The target, a plasmid stabilization protein from Streptomycetaceae: MRYAIVWDEVAIDTAARFLKDDHDGLRQVMDAVDLLADNPRPDGTFEYGSPDLRRMHVGRHRVMYEITDNVLTIVVIHLGRLS

The starting design, a 63-residue minibinder: MEYYEVDEEVLESMSPEERERFLKFLSKYGPNKRRIVLRMYRGLREFDGMSEEEVFKELREFF

The predicted pose of the binder on its target:
């Protein structure tokens, strides 16, 4: 079963900034997020109080996302960079 | 997430020639990816002051 990936507008706005100043890092992030469609809870991600609200580290970036299993949807809530 | 009118506003902000070129580029993507690309277009135009040509080049190369 494959999950749909939807990005919150705030996360997209952050990603656009990375496009200009960390093109390769953003590509790694988007590739890792796309893989969540087939494996929403990969090893090495963190839970925040439930198995459905998670954080994934991709290189120097952090991805916060939420899983809604009954509609097979993952929402990318927030994208950050290690400063 | 709800689909917002932002996509329509972004497309309407383009020249007719650029809009046609952009729609052709987007035709290979589903609705979720199209929304991402169009929102990025808006951000690059507004925050970074990039021209239509510069933004299209960046997005086409990335996606």
């Amino acid at each position: 079963m494959r999950y749909a990936i939807v990005w919150d507008e705030v996360a997209i706005d952050t990603a656009a900034r990375f496009l200009k100043d960390d093109h390769d890092g953003l590509r790694q992030v988007m590739d890792a997020v796309d893989l969540l469609a087939d494996n929403p809870r990969p090893d090495g991600t963190f839970e925040y109080g439930s198995p459905d609200l998670r954080r994934m580290h991709v290189g120097r970036h952090r991805v916060m996302y939420e899983i809604t299993d009954n509609v097979l949807t993952i929402v990318v809530i927030h994208l950050g960079r290690l400063s | 997430m709800e689909y917002y009118e932002v996509d329509e506003e972004v497309l309407e902000s383009m020249s007719p020639e650029e809009r046609e070129r952009f729609l052709k580029f987007l035709s290979k993507y589903g609705p979720n990816k199209r929304r991402i690309v169009l929102r990025m277009y808006r951000g690059l135009r507004e925050f970074d002051g990039m021209s239509e040509e510069e933004v299209f080049k960046e997005l086409r190369e990335f996606f």

The site on the target comprised a short strand, Ile5 to Trp7, and a helical surface running from Glu9 to Met30. It offered exposed backbone along the strand, acidic Glu9 and Asp13, basic Arg17 and Lys20, and a nonpolar stretch including Ile12, Ala15, Ala16, Leu19, Leu26 and Met30. The binder met it with helix 3, helix 4 and the adjoining loops. All structures and outcomes here were computed by predicting and comparing complexes, and none was measured. Each step was judged against the baseline, meaning the best design up to that point.

The first step was Asn32→Glu in binder helix 3, where the asparagine had hydrogen-bonded to the backbone of target Ile5. After this substitution, the binder was predicted to hold the target more tightly than the starting design did, and the variant became the baseline. Glu32 lay against target Val6 and bonded to the backbone of Trp7, while binder Arg39 gained a hydrogen bond to the backbone of target Glu9. The longer side chain probably reached a better anchoring point on the strand.

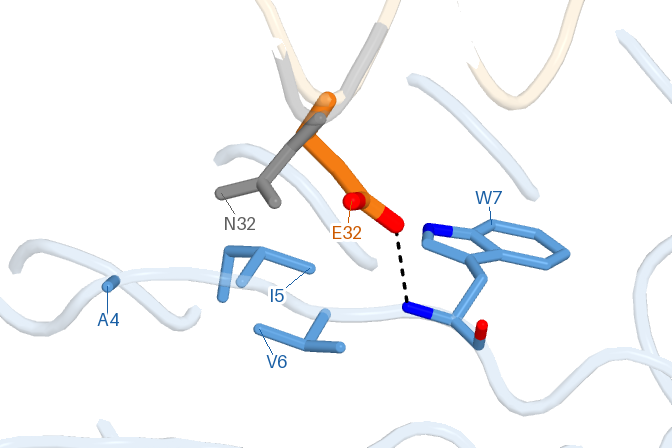
Asn32→Glu beside target Ala4, Ile5, Val6 and Trp7, with the old side chain in gray, the new one in orange and target residues in blue. Throughout, dashed lines are the polar contacts of just the one model drawn; the description keeps to bonds found in a majority of the models.

Next came Gly30→Asp, at a binder loop position with no lasting target contact. According to the model, it likely diminished binding greatly, and it was discarded. No reliable bound arrangement emerged, so contacts could not explain the loss. Glycine allows backbone angles that are costly for other residues, and the loop may have needed that freedom.

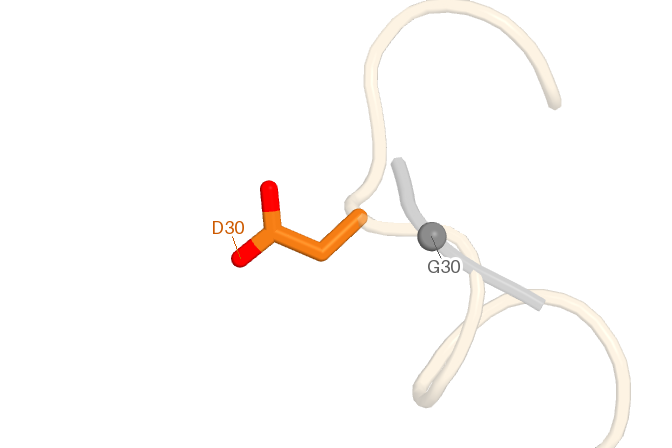
Gly30→Asp overlaid on the baseline pose, with no target residue near enough to draw.

Arg39→Asn replaced a helix 3 residue that rested against target Glu9 and Ile12 and formed salt bridges with Glu9 and Asp13. Introduced into the binder, it gave a severely compromised predicted affinity, so arginine stayed. The model could not place the variant with confidence. Short, neutral asparagine presumably lacked both the reach and the charge for this acidic patch.

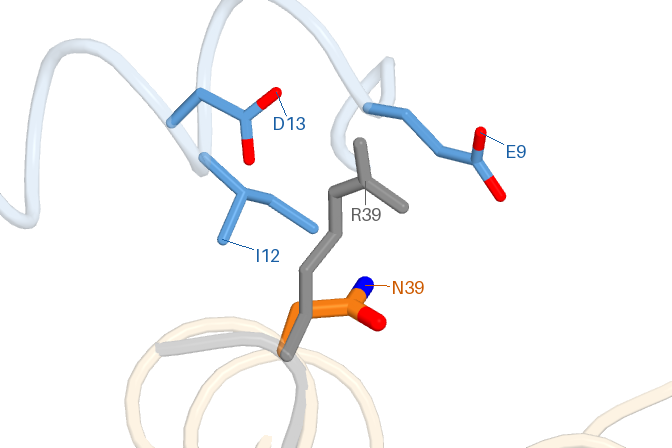
Arg39→Asn overlaid on the baseline pose, near target Glu9, Ile12 and Asp13.

The fourth step combined Ile36→Val, Met40→Leu and Phe62→Thr. In helix 3, Ile36 had touched target Trp7 and Ile12, and Met40 had covered Ala15 and Ala16. In helix 4, Phe62 had nestled among target Leu19, His23, Leu26, Arg27 and Met30. With these changes, the binder was expected to hold on far more loosely than the baseline, and none was kept. Its position on the target became uncertain. Lost nonpolar packing was a plausible cause, though no single substitution could be blamed.

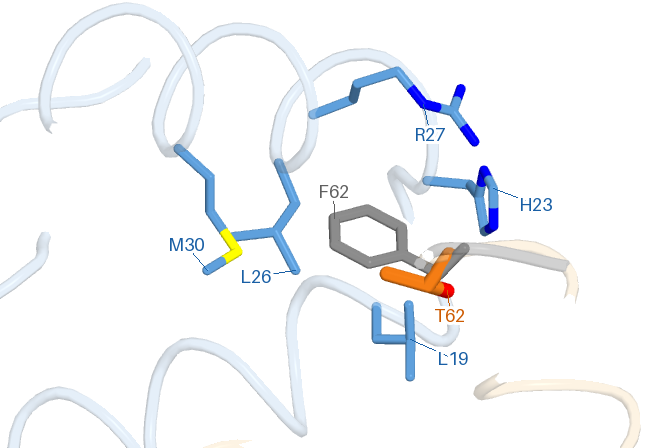
Phe62→Thr overlaid on the baseline pose, among target Leu19, His23, Leu26, Arg27 and Met30.

Ile36→His then changed only the binder residue lying against target Trp7 and Ile12. The model indicated that binding was likely much diminished, and isoleucine remained. There was no dependable complex to inspect, but a flat, polar ring was probably a poor replacement for a branched hydrocarbon on this nonpolar surface.

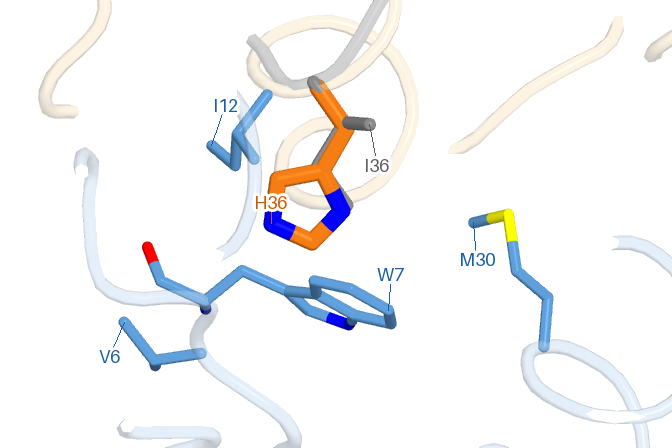
Ile36→His overlaid on the baseline pose, near target Val6, Trp7, Ile12 and Met30.

Glu58→Leu altered a helix 4 residue that only grazed target Leu19 and His23. The substitution gave an improved computed affinity and joined Glu32 in the baseline. Leu58 settled against target Leu19, although binder Arg39 lost its hydrogen bond to the target backbone. Leucine suits a helix, and it probably helped by covering a hydrophobic spot that a carboxylate had served poorly.

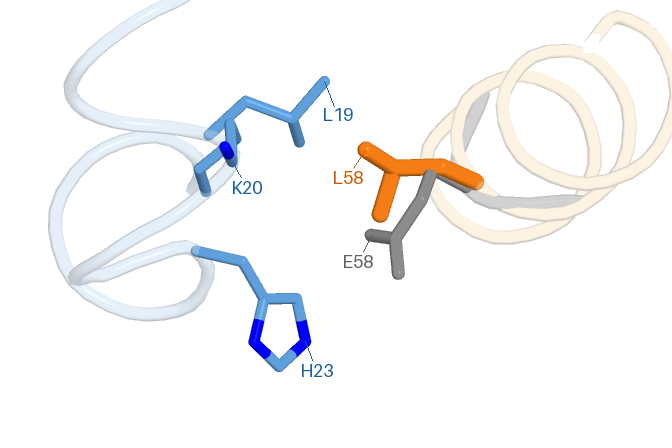
Glu58→Leu beside target Leu19, Lys20 and His23.

Leu58→Pro followed, replacing the residue that now leaned on target Leu19. Afterward the modelled binder held the target more loosely than the baseline did, so leucine was retained. Pro58 scarcely reached Leu19, and binder Leu59 made contact there instead. Proline offers less reach and lacks the backbone NH used in helical hydrogen bonding, and either could have contributed.

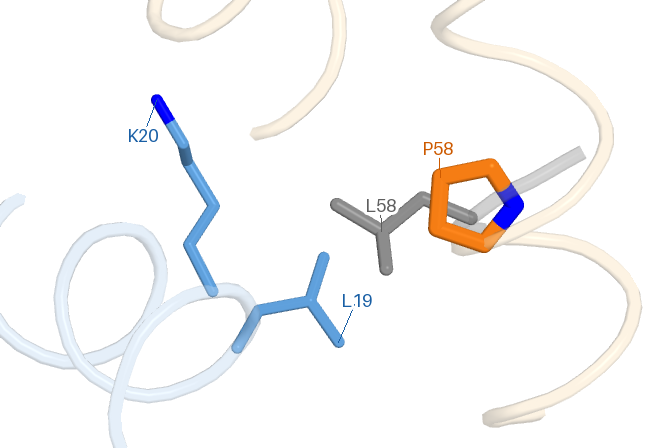
Leu58→Pro beside target Leu19 and Lys20.

Phe62→Ser exchanged the binder residue whose ring sat among target Leu19, His23, Leu26, Arg27 and Met30, and whose backbone hydrogen-bonded to Arg27. By the model's account, this likely weakened binding sharply, and it was dropped. No trustworthy placement was found. Small, polar serine presumably left the pocket unfilled, a problem that threonine may have shared in the earlier combination.

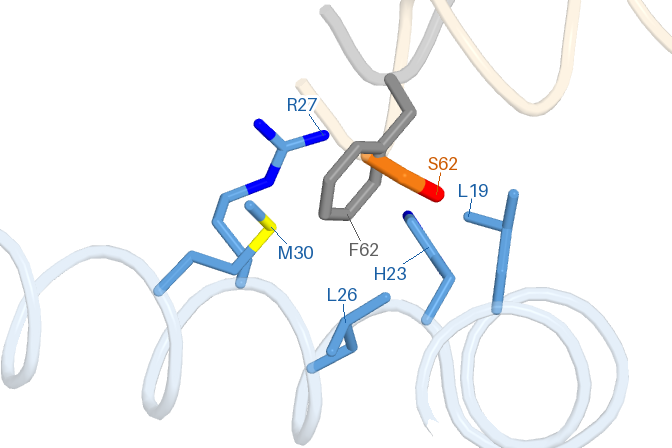
Phe62→Ser overlaid on the baseline pose, among target Leu19, His23, Leu26, Arg27 and Met30.

Met40→Phe put an aromatic ring where the binder's methionine had covered target Ala15 and Ala16. The resulting predicted affinity was heavily compromised, and the baseline stood. Phe40 kept those neighbors and added target Ile12, Leu19 and Leu26. Binder Arg42 gained a salt bridge to target Asp13, but binder Phe63 lost touch with target Met30. The rigid ring may have shifted how the binder sat, so that touching more residues did not amount to a better fit.

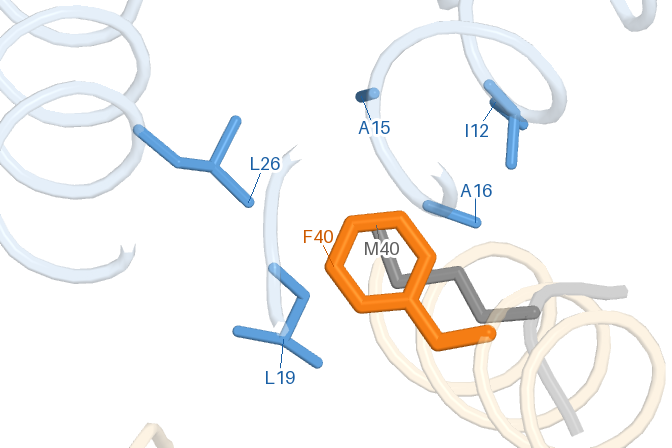
Met40→Phe among target Ile12, Ala15, Ala16, Leu19 and Leu26.

Phe62→Trp enlarged the binder's ring in the pocket formed by target Leu19, His23, Leu26, Arg27 and Met30. After the change, the predicted grip was far looser than the baseline's, and phenylalanine stayed. Trp62 preserved the earlier contacts and added a hydrogen bond to the backbone of target His23, so the contacts did not explain the result. Taken with serine, it suggested a pocket closely matched to phenylalanine's size and shape.

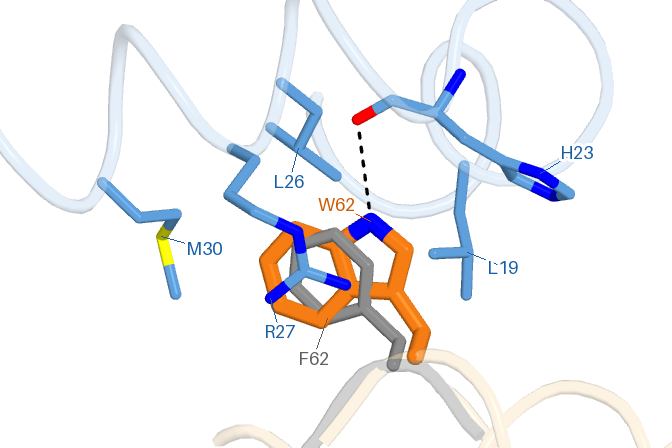
Phe62→Trp among target Leu19, His23, Leu26, Arg27 and Met30.

Leu59→Trp changed a helix 4 residue that just brushed target Leu19. From what the model showed, it likely reduced binding by a wide margin, and it was set aside. Trp59 also only brushed Leu19, while binder Met40 gained contact with that residue and binder Phe63 lost target Met30. These indirect changes suggested that the bulky indole had disturbed the packing of the binder's own helices.

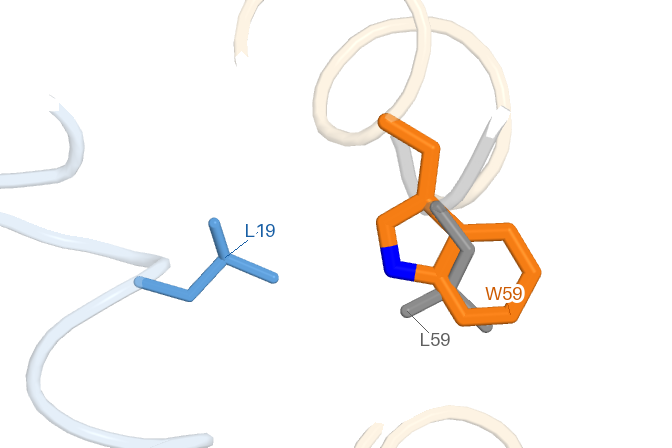
Leu59→Trp beside target Leu19.

Arg35→Met replaced a helix 3 residue that hydrogen-bonded to the backbone of target Trp7. In the binder, it gave a much poorer computed affinity and was not carried forward. Met35 made only glancing contact with target Trp7 and Ile12. Binder Glu32 also lost its contacts with the target strand, and binder Arg39 its salt bridge to Asp13. Methionine's side chain cannot supply arginine's hydrogen bond, which had apparently steadied this whole end of the interface.

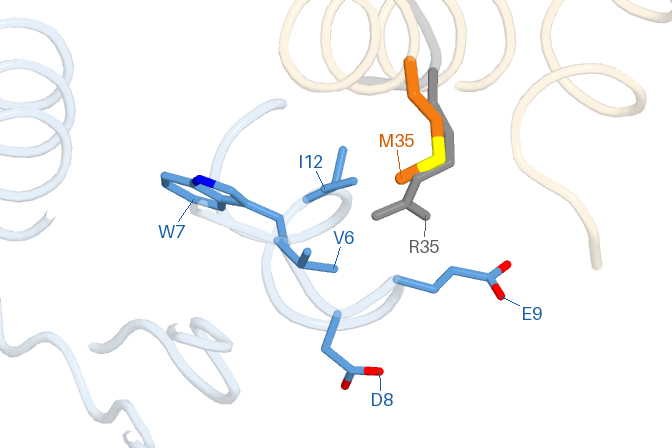
Arg35→Met near target Val6, Trp7, Asp8, Glu9 and Ile12.

The next step joined Glu32→Asp, Arg39→Lys and Met50→Ile. Glu32 had engaged target Val6 and Trp7, Arg39 had met target Glu9, Ile12 and Asp13, and the loop residue Met50 had touched target Lys20. The binder was then predicted to hold on far more loosely, and all three were discarded. Asp32 merely skimmed target Ala4 and Ile5, Lys39 kept Glu9 and Ile12 but lost Asp13, and Ile50 had no persistent partner. Each substitution preserved chemical class while shortening reach, a likely weakness, although their effects could not be separated.

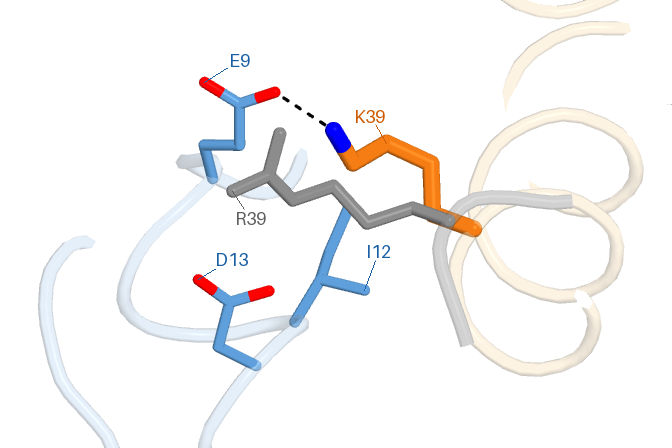
Arg39→Lys beside target Glu9, Ile12 and Asp13.

Met40→Arg placed a charge at the binder position facing target Ala15 and Ala16. The model suggested that it greatly diminished binding, so methionine remained. No convincing complex was obtained. The alanines could offer nothing to offset a buried charge, and together with the phenylalanine result, this pointed to a need for a side chain both nonpolar and flexible.

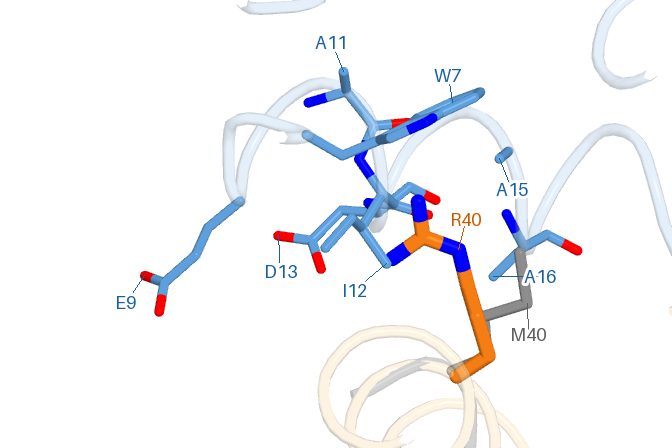
Met40→Arg overlaid on the baseline pose, near target residues including Ile12, Asp13, Ala15 and Ala16.

Asp48→Trp changed a helix 3 residue that, in this baseline, formed salt bridges with target Arg17 and Lys20 and lay against the lysine. The substitution left predicted affinity roughly conserved, and the baseline kept aspartate. Trp48 rested on both basic residues, while binder Leu44 lost contact with Lys20. Arginine and lysine have long hydrocarbon stems, so packing against them may have made up for the missing charge pairs.

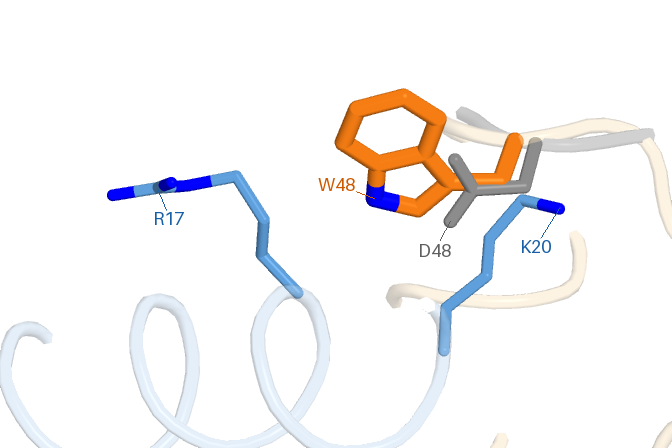
Asp48→Trp beside target Arg17 and Lys20.

Another step combined Glu5→Lys and Val6→Arg in binder helix 1 with Glu46→Asp in helix 3. None of the old residues had touched the target consistently. After these substitutions, the binder was expected to hold the target more tightly, and all three entered the baseline. Binder Arg6 formed a salt bridge with target Glu9, whereas Lys5 and Asp46 found no stable target partner. Added positive charge near the acidic patch was a reasonable explanation, but Arg6 was never tested alone.

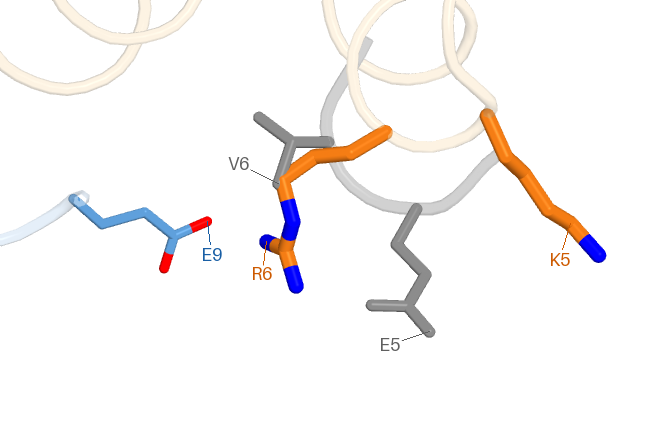
Val6→Arg and Glu5→Lys, shown with target Glu9.

Arg42→Tyr, Asp48→Glu and Leu58→Ala were then made together. Arg42, in helix 3, had no regular target contact, Asp48 had paired with target Arg17 and Lys20, and Leu58 had covered target Leu19. According to the model, the set likely diminished binding greatly, and it was rejected. Tyr42 found no lasting partner, Glu48 kept only Lys20, and Ala58 hardly reached Leu19. Binder Leu44 traded target Lys20 for Ala16, and binder Leu59 picked up Leu19. Reduced packing at position 58 echoed the proline result, but any of the three could have contributed.

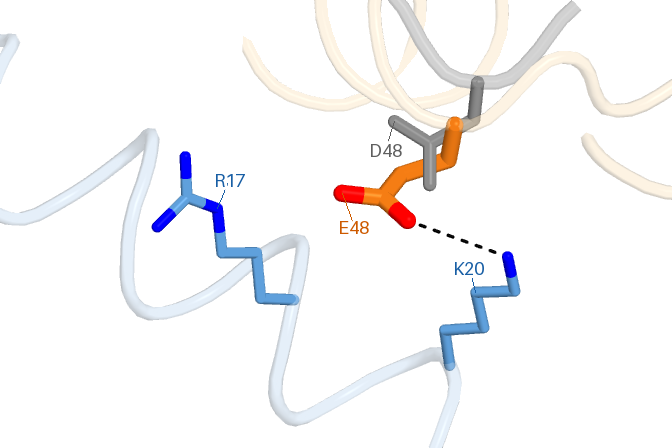
Asp48→Glu beside target Arg17 and Lys20.

The best design overall carried Glu5→Lys, Val6→Arg, Asn32→Glu, Glu46→Asp and Glu58→Leu. It was predicted to bind far better than the starting design, and its interface was modelled with confidence.

Its sequence: MEYYKRDEEVLESMSPEERERFLKFLSKYGPEKRRIVLRMYRGLRDFDGMSEEEVFKLLREFF

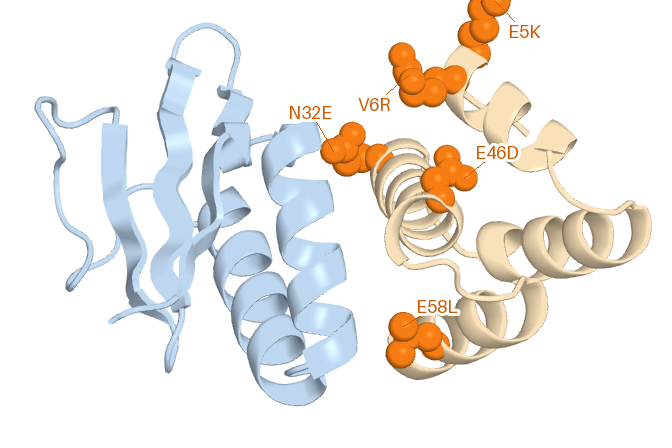
The whole final complex, with the target in pale blue, the binder in pale orange and the side chains that differ from the start as orange spheres.

At the target's strand and acidic patch, the predictions favored long, charged binder side chains: Glu32 and Arg35 to bond with the backbone of target Trp7, and Arg39 to bridge target Glu9 and Asp13, possibly helped by binder Arg6. Along the nonpolar surface they favored closely fitted hydrophobic residues, with Ile36 on target Trp7 and Ile12, flexible Met40 over target Ala15 and Ala16, Leu58 on target Leu19, and Phe62 in the adjoining pocket, with Phe63 on target Met30. Binder position 48, facing target Arg17 and Lys20, accepted either aspartate or tryptophan.

The changes to avoid in the binder, by these predictions, were shortening or neutralizing the charged anchors, putting polar groups at positions 36, 40 or 62, introducing proline at 58, and exchanging the loop's Gly30 for aspartate. Extra aromatic bulk at 40, 59 or 62 was also disfavored, even when it added contacts.